A tryptophan, set on a helix among arginines, is the most distinctive residue of this site on the putative Photosystem II 12 kDa extrinsic protein. The binder is a 125-residue nanobody. Every structure here is modelled, and every verdict on binding comes from a prediction about the interface, not from a measurement.

Target: MAIVVATLLFGLAGQSSAAAAPLQSDSSRAAAKAKSIPPPEERTDVNRASVAELLKIPGMTPSWAGRIVRFRPYRTKQDLLDRGVLPSDFYDRIKDYVIAHREKQ

Starting nanobody: QVQLVESGGGSVQAGGSLRLSCAASGYTSSINLSGWFRQAPGKEREGVAALDGFFGKTYYADSVKGRFTVSLDNAKNTVYLQMNSLKPEDTALYYCAAEGLYGRNFLSKSIYRYWGQGTQVTVSA

A model of the two together, with the target as the first chain:
């Protein structure tokens, strides 16, 4: 007689955690964040900007700005990452604020 | 323009301690990525320790882990190498390097732009 049971009290079926509350605020925040990205023509040119202009980028520091200037020129902004000028985390934070213009022909 | 000047080398008996300093000038702000290298006679220069000053992370060659500590004083733009439990095989000319490339092996000499002239460390048995 093995009255094995019972364990079916997996009455967890009722905890459809309608705890979806956190979801709605995150969605709203993400949208607000996306709207703050400047259009391409307002982005900072990493090949020509002064240190003072670079420092206007959110999260930029004098150390990183000086390093960007010392490693010029760049063919694209991806060079900042690929040539090892910036660490990936910092590049990801600033990449939407910058552009690299090539010399005119 | 950027200059690195090492100091603190000397002679010590095995088991002793020394602290090397690398003063950097010509930077407009703090050092980002720096390292210590050493070269014994007849051997290639090898990486000893590296410091990512922005993230505070340190890296060490296996031969020195637990004995050497690299650190940075941002106010003085000076990198230190504390060397404890020194062994005769630590005898070498020690170099400071700066302006390393990210996304690389930080103990590789090829990634650093600036180098000091070196300071001699001699450990007698």
């Amino acid at each position: 007689m093995a009255i094995v049971v019972a364990t079916l009290l997996f009455g967890l079926a009722g905890q459809s955690s309608a705890a979806a509350a956190p979801l709605q605020s995150d969605s709203s925040r993400a949208a607000a964040k996306a709207k703050s990205i400047p259009p391409p023509e307002e982005r900072t040119d990493v090949n020509r900007a002064s240190v003072a202009e670079l420092l206007k980028i959110p999260g930029m520091t004098p150390s990183w700005a000086g390093r960007i200037v010392r490693f010029r020129p760049y063919r694209t902004k991806q060079d900042l990452l690929d040539r090892g000028v910036l660490p990936s985390d910092f590049y990801d934070r600033i990449k939407d604020y910058v552009i690299a213009h090539r010399e005119k022909q | 323009q950027v200059q690195l000047v090492e100091s603190g080398g000397g002679s010590v008996q095995a088991g002793g301690s020394l602290r090397l300093s690398c003063a950097a000038s010509g930077y407009t702000s703090s050092i980002n990525l720096s390292g210590w290298f050493r070269q014994a006679p007849g051997k290639e220069r090898e990486g000893v320790a590296a410091l990512d000053g922005f993230f505070g992370k340190t890296y060490y060659a296996d031969s020195v882990k637990g004995r050497f500590t690299v650190s940075l004083d941002n106010a003085k733009n000076t990198v230190y190498l504390q060397m404890n439990s020194l062994k005769p095989e630590d005898t070498a000319l020690y170099y400071c390097a700066a302006e390393g490339l990210y996304g690389r092996n930080f103990l590789s000499k090829s990634i650093y732009r600036y180098w000091g002239q070196g300071t001699q460390v001699t450990v007698s048995a």

Residues are numbered sequentially along each chain, not by an antibody scheme. On the target, Trp64 lies near helical Ser63, Arg67, Arg70 and Phe71, and near a loop running from Gly84 to Pro87. The starting nanobody meets this surface with all three CDRs and serves as the first baseline, the best design so far, against which a mutant is judged.

## Mutant 1: R104K

If the binder is given R104K, it is predicted to bind the target worse. In CDR3, Arg104 donates a hydrogen bond to the backbone of target Asp82, whereas lysine only grazes that residue. The charge is preserved, so the loss probably reflects the reach and hydrogen-bonding geometry of the guanidinium group.

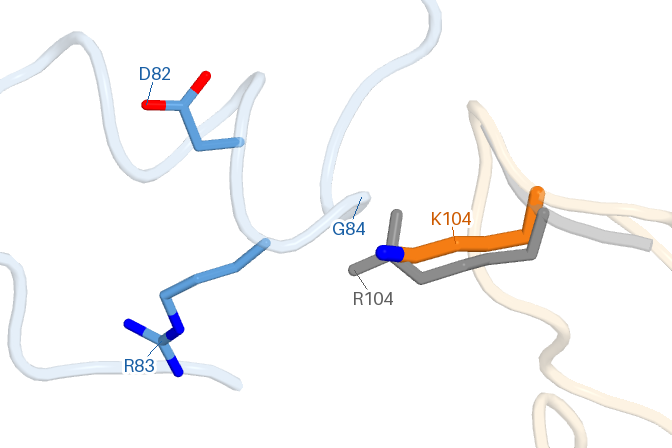
R104K beside target Asp82, Arg83 and Gly84, with the old side chain gray, the new one orange and target residues blue. These views use one predicted model apiece and draw its polar contacts as dashes; the text counts only contacts that most of the models share.

## Mutant 2: F54Y, E99L, G103L, F106G

Together, F54Y, E99L, G103L and F106G make predicted binding much weaker, and no reliable complex emerges. In the baseline, Phe54 of CDR2 rests on target Trp64, while Glu99 of CDR3 forms salt bridges with target Arg67 and Arg70. Leucine cannot pair with those charges. Binder Gly103 and Phe106 make no lasting contact but may shape CDR3, so no single substitution can be blamed.

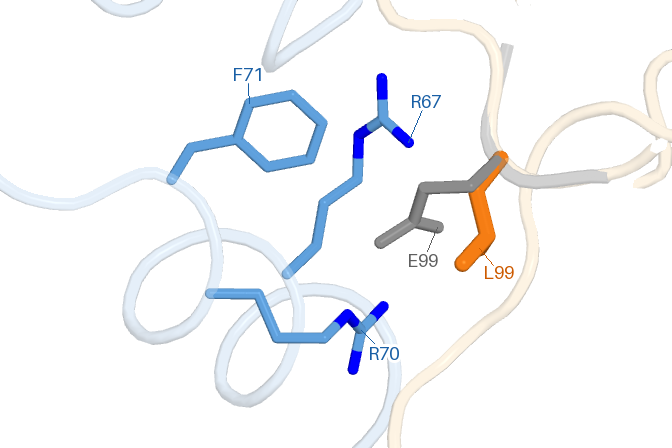
E99L laid onto the baseline pose, near target Arg67, Arg70 and Phe71.

## Mutant 3: R104Y

With R104Y, the modelled hold on the target loosens sharply, leaving no trustworthy pose. Tyrosine gives up both the charge and the flexible reach of the arginine that bonds to the backbone of target Asp82. Taken with the lysine result, this suggests that arginine itself suits the position.

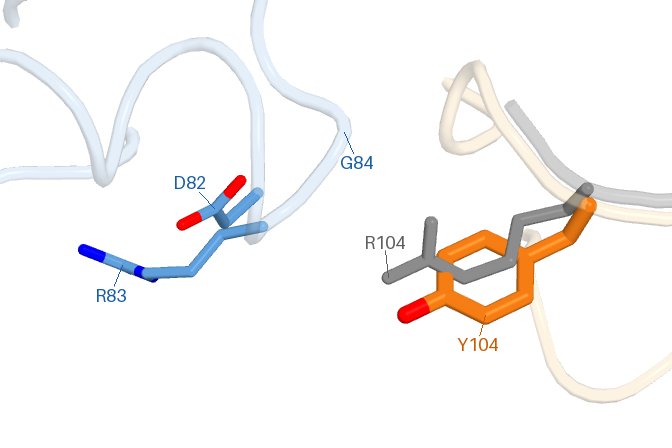
R104Y laid onto the baseline pose, near target Asp82, Arg83 and Gly84.

## Mutant 4: I31A, E99G, G103L, R113A

For the mutant carrying I31A, E99G, G103L and R113A, the expected strength of binding shrinks greatly, and its placement is uncertain. It removes the Glu99 carboxylate and the Arg113 side chain, two CDR3 features that meet the target around Phe71. Binder Ile31 and Gly103 have no steady contacts. Losing the salt bridges is a plausible cause, but G103L also appears in both mutants that replace Glu99.

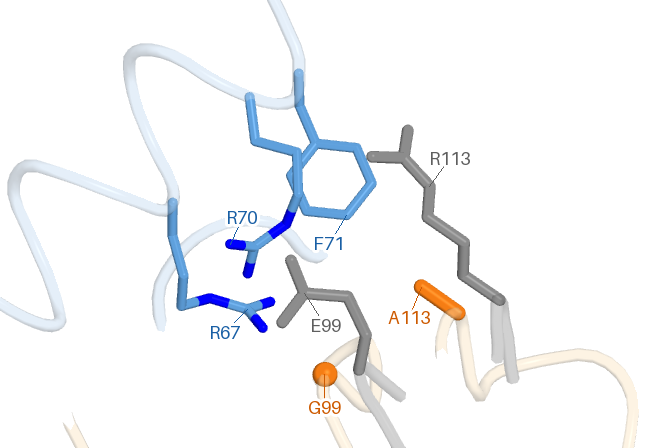
E99G and R113A with target Arg67, Arg70 and Phe71.

## Mutant 5: F54I, Y102E

The F54I, Y102E mutant, modelled with the target, is seemingly a far weaker binder, with no dependable pose. In the baseline, Tyr102 of CDR3 lies against target Trp64, Arg67, Gly84, Leu86 and Pro87, and bonds backbone to backbone with Gly84. Glutamate would put a charge in this largely nonpolar niche, while isoleucine takes away the ring that binder Phe54 sets on Trp64. Either could contribute.

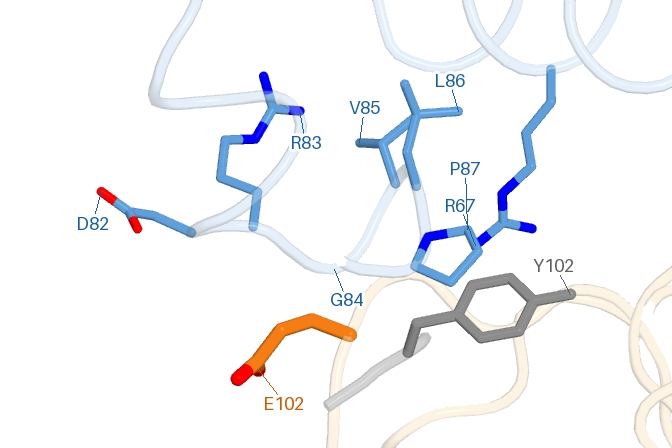
Y102E laid onto the baseline pose, near target Arg67 and the stretch from Asp82 to Pro87.

## Mutant 6: F54Y

Given F54Y alone, the binder is expected to bind the target better. This CDR2 position packs against target Trp64 before and after, and the added hydroxyl shows no new bond, so the contacts do not explain the gain. F54Y is carried into the baseline.

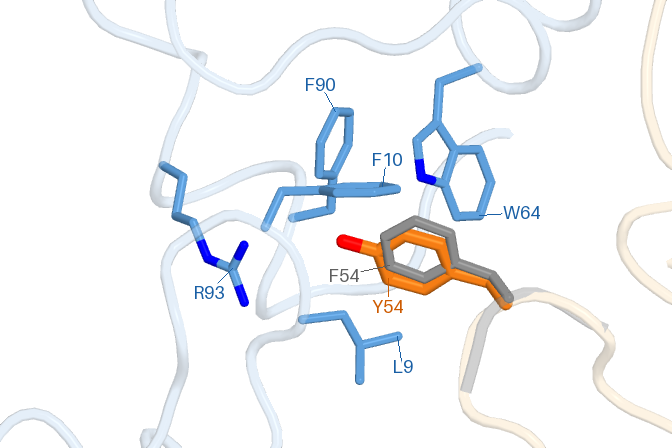
F54Y, with the old binder laid onto the new pose, near target Trp64, Phe90 and Arg93.

## Mutant 7: N32F, K109E

N32F with K109E makes computed binding stronger. In CDR1, Asn32 hydrogen-bonds to target Ser63 and lies against Trp64, whereas phenylalanine only brushes Ser63. The backbone bond from binder Ser30 to Ser63 also disappears, and position 109 of CDR3 stays clear of the target with either charge. These contacts do not account for the improvement, and neither substitution is isolated. Both join the baseline.

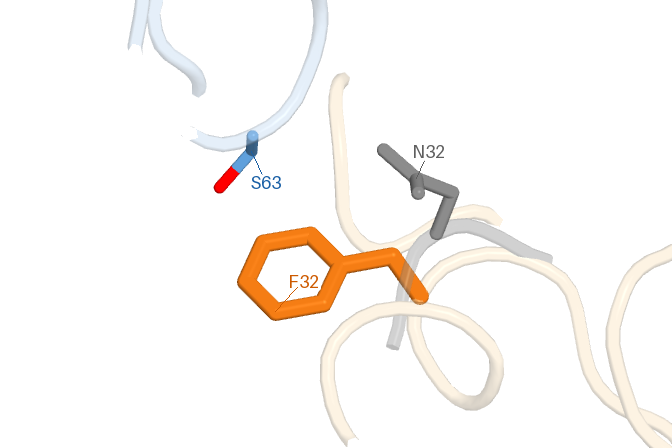
N32F, with the old binder laid onto the new pose, beside target Ser63.

## Mutant 8: Y54R, G56H

With Y54R and G56H in CDR2, the predicted hold loosens greatly. Binder Tyr54 now rests on target Ser63, Trp64 and Arg67. Arginine keeps Trp64, reaches Pro87 and forms a salt bridge with Asp89, while binder His56 finds no steady partner.

Elsewhere, binder Ser30 regains its bond to Ser63, but Tyr27 leaves target Arg70, Phe55 leaves Pro87, and Glu99 loses its salt bridge to Arg67. Binder Arg113 also comes close to the like charge of Arg70. The new ion pair apparently cannot pay for this wider disruption.

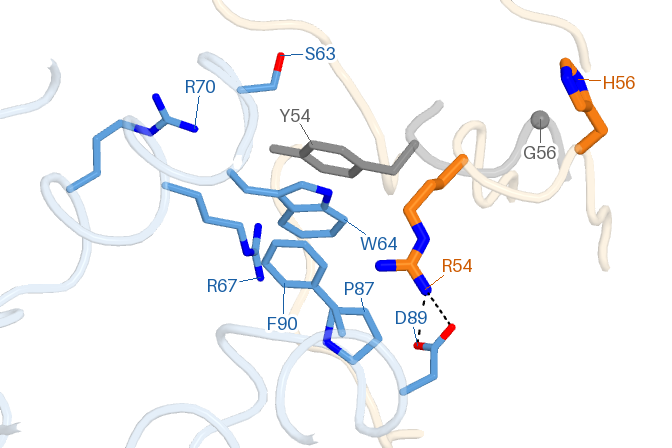
Y54R and G56H with target Ser63, Trp64, Arg67, Pro87 and Asp89.

## Mutant 9: Y54R, F55Y, G100D, Y102Q

For the Y54R, F55Y, G100D, Y102Q mutant, computed binding strength shrinks steeply, and the complex cannot be placed with confidence. The baseline rings at 54, 55 and 102 all touch target Trp64, and two of them are lost here. Aspartate also adds bulk at binder Gly100, whose backbone bonds to target Arg67. Lost packing and crowding are both possible causes.

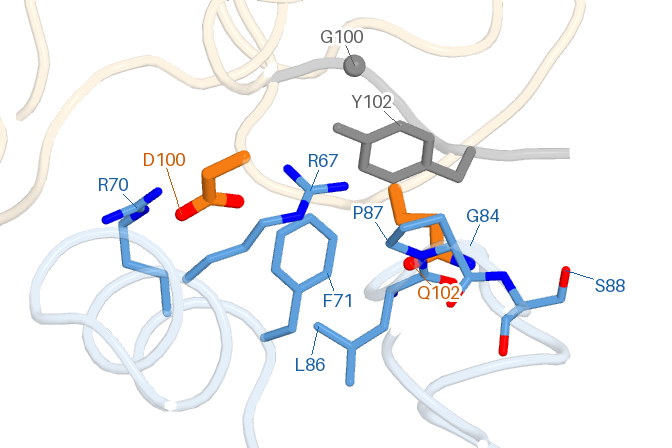
Y102Q and G100D laid onto the baseline pose, near target Arg67, Phe71, Gly84 and Pro87.

## Mutant 10: F55L, G100F

Modelled with the target, the F55L, G100F mutant looks like a much weaker binder and settles into no convincing pose. Phe55 of CDR2 covers target Trp64 and Pro87, and leucine offers less flat surface. In CDR3, phenylalanine may not fit where Gly100 brings its backbone up to target Arg67. The two effects cannot be separated.

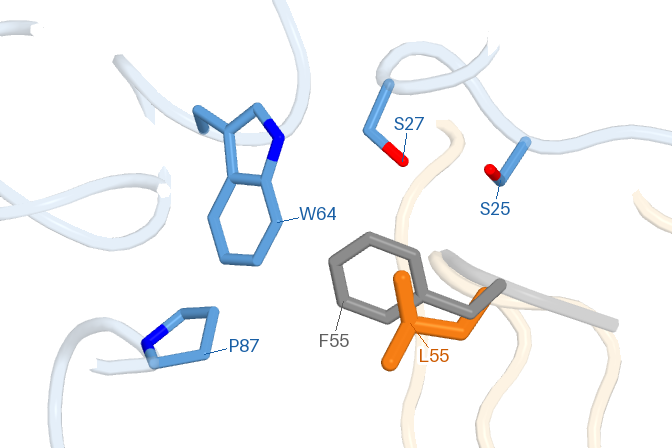
F55L laid onto the baseline pose, near target Trp64 and Pro87.

## Mutant 11: Y27W, Y54D

If the binder receives Y27W and Y54D, it is predicted to bind worse. Tyr27 of CDR1 packs on target Arg70, but tryptophan fails to keep that contact. Binder Asp54 retains target Trp64 while losing Ser63 and Arg67. Binder Phe32 gains contact with Arg67, though Arg113 loses its bond to the backbone of Arg70. Thinner aromatic packing may be the cost.

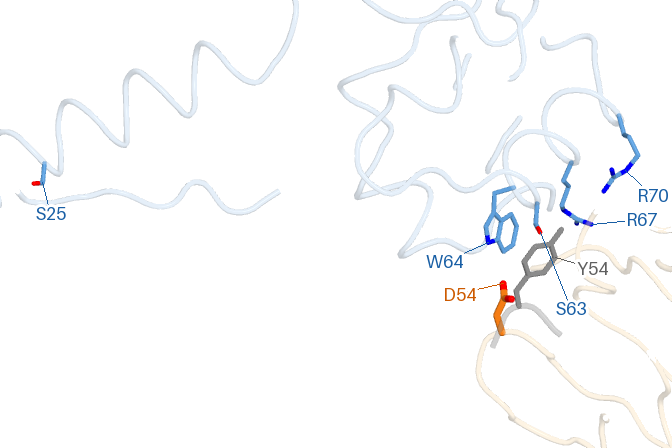
Y54D with target Ser63, Trp64, Arg67 and Arg70.

## Mutant 12: L33E

L33E makes predicted binding weaker. Leu33 of CDR1 hardly reaches target Arg67, while glutamate forms a salt bridge with it and the pose shifts. The new contact alone does not explain the decline. In the baseline, Arg67 already pairs with binder Glu99, so a second carboxylate may add too little to repay the shift and its own loss of water.

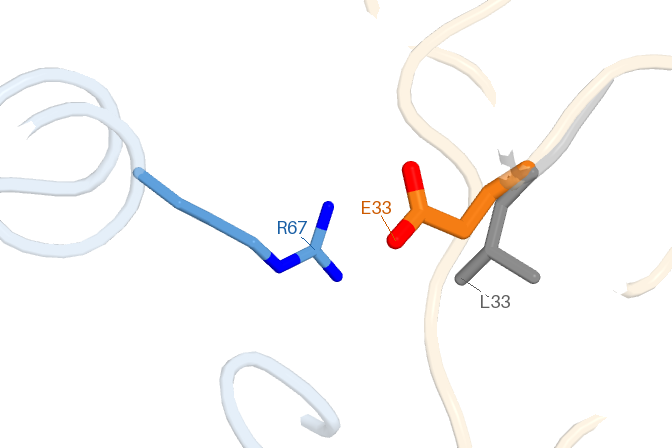
L33E, with the old binder laid onto the new pose, beside target Arg67.

## Mutant 13: S29F, I31D, L33P, L107F

With S29F, I31D, L33P and L107F, the modelled hold tightens. The new side chains do little directly. In CDR1, Phe29 gives up the hydrogen bond from serine to target Arg70, Asp31 just skims target Trp64, and Pro33 loses a faint contact with Arg67. Position 107 of CDR3 remains off the interface.

The pose shifts, however. Binder Phe32 now packs on target Arg67, and Tyr54 gains packing on Pro87 and a hydrogen bond to Asp89. The gain may come from reseating these rings, though no one substitution can take the credit. All four enter the baseline.

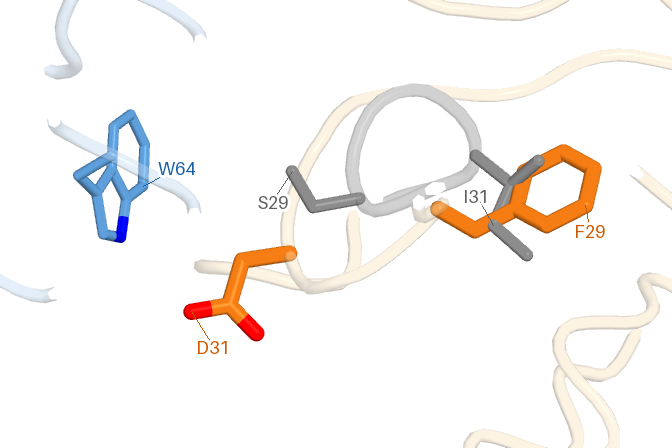
S29F and I31D, with the old binder laid onto the new pose, near target Trp64.

## Mutant 14: F32G, G100A, R113K, Y114A

For the F32G, G100A, R113K, Y114A mutant, expected binding strength falls a long way, with no credible pose. Glycine strips away the Phe32 ring that spans target Ser63, Trp64 and Arg67, and alanine adds a methyl at binder position 100. Lysine may not reproduce the way Arg113 bonds to the backbone of target Arg70 and leans on Phe71. Binder Tyr114 has only a glancing contact with Arg70 to lose. Their separate costs are unknown.

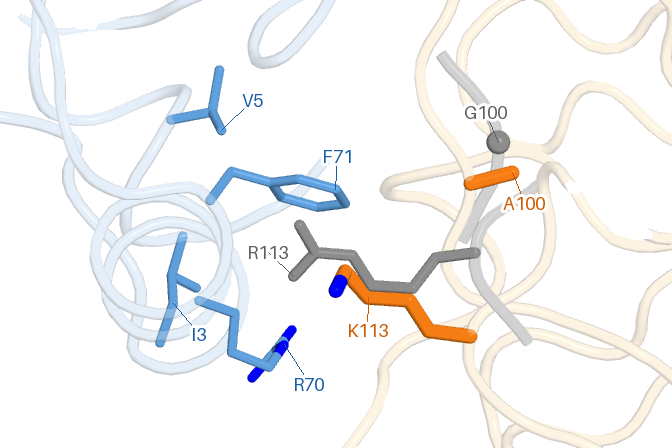
R113K and G100A with target Arg70 and Phe71.

## Mutant 15: Y27N, S30Y, F32S, Y54K

The Y27N, S30Y, F32S, Y54K mutant is, as modelled, a far weaker binder. In CDR1, Asn27 leaves target Arg70, Tyr30 loses the serine's hydrogen bond to Ser63, and Ser32 keeps only a trace of contact with Arg67. Binder Tyr54 packs on target Trp64, Pro87, Asp89 and Phe90 and bonds to Asp89 and Arg93, whereas lysine retains just Trp64.

Binder Asp31 picks up bonds to Ser63 and Trp64, but Glu99, Tyr102 and Arg113 each lose a contact. The polar gains seem a poor trade for the missing rings.

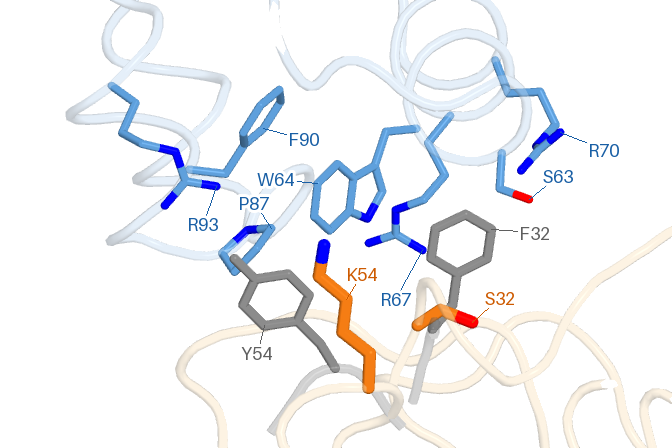
Y54K and F32S with target Ser63, Trp64, Arg67, Pro87, Phe90 and Arg93.

## Mutant 16: Y27I, S30T, L101E, Y114N

Given Y27I, S30T, L101E and Y114N, the binder is expected to bind worse. Ile27 still packs on target Arg70, but Thr30 drops the hydrogen bond to Ser63, which binder Asp31 takes up. In CDR3, Glu101 keeps target Gly84 and loses the leucine's contact with Phe71, and Asn114 no longer grazes Arg70. Binder Tyr54 also slips off target Phe90. Reduced nonpolar packing is a plausible cause, though unproven in this combination.

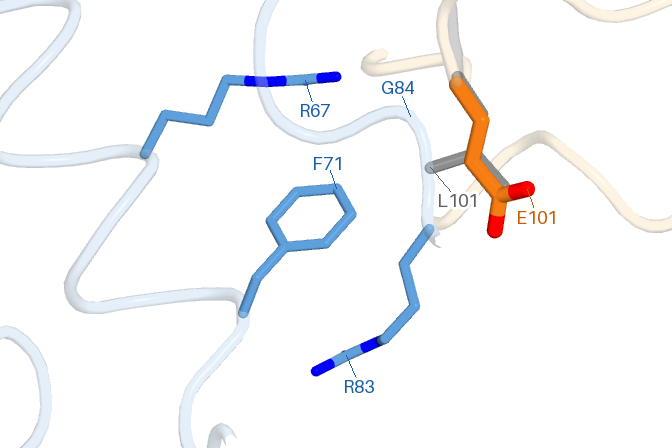
L101E with target Arg67, Phe71, Arg83 and Gly84.

## Mutant 17: Y54F

Y54F leaves predicted binding about the same. Phenylalanine keeps the packing on target Trp64, Pro87, Asp89 and Phe90 but cannot hydrogen-bond to Asp89 or Arg93, and binder Arg113 loses contact with target Phe71. In this pose the ring appears to matter more than the hydroxyl, although tyrosine is favored in the starting background. The baseline keeps Tyr54.

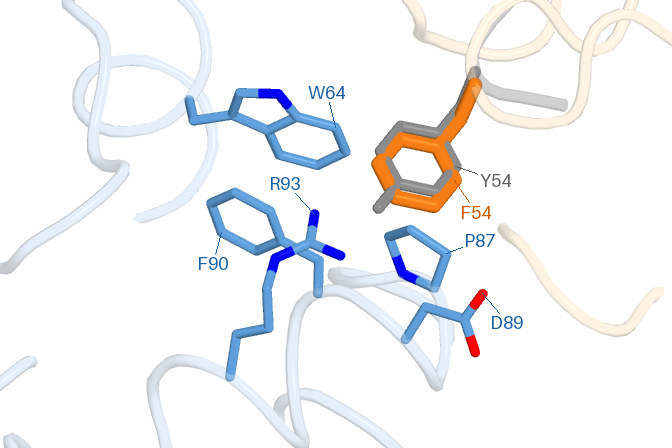
Y54F with target Trp64, Pro87, Asp89, Phe90 and Arg93.

## The resulting design

The best design is mutant 13, carrying S29F, I31D, N32F, L33P, F54Y, L107F and K109E. It is predicted to bind far better than the starting nanobody, and its modelled interface is confident.

Final nanobody: QVQLVESGGGSVQAGGSLRLSCAASGYTFSDFPSGWFRQAPGKEREGVAALDGYFGKTYYADSVKGRFTVSLDNAKNTVYLQMNSLKPEDTALYYCAAEGLYGRNFFSESIYRYWGQGTQVTVSA

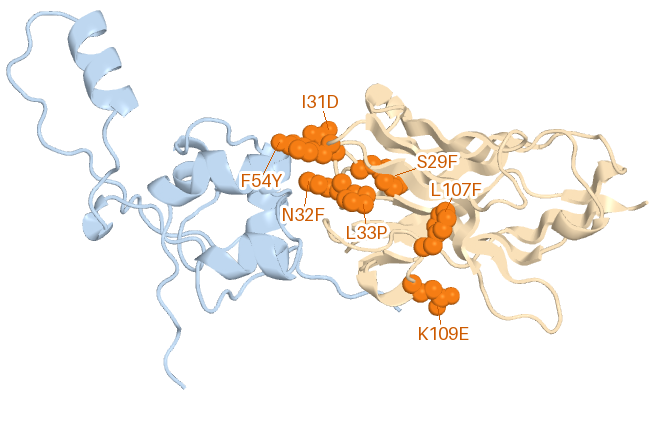
The whole final complex, with the target pale blue, the binder pale orange and side chains that differ from the start as orange spheres.

## What this target wants

The predictions favor aromatic rings around target Trp64 and Pro87, supplied by binder Phe32, Tyr54, Phe55 and Tyr102. Position 54 accepts tyrosine or phenylalanine in the final pose, while every mutant with a non-aromatic residue there fares worse, always alongside other substitutions.

In CDR3, they favor Arg104 against the backbone of target Asp82, where neither lysine nor tyrosine serves. On less direct evidence, they favor an acid at 99 for target Arg67 and Arg70, glycine at 100, a nonpolar side chain at 101 against Phe71, and arginine at 113. In CDR1, Tyr27 on target Arg70 and Ser30 bonded to Ser63 complete the interface.

The predictions weigh against stripping out the rings, adding bulk at 100, or placing acids at 101 and 102, though these changes are only tested in combination. They also discourage chasing extra salt bridges, since new ones from binder positions 33 and 54 both accompany weaker computed binding.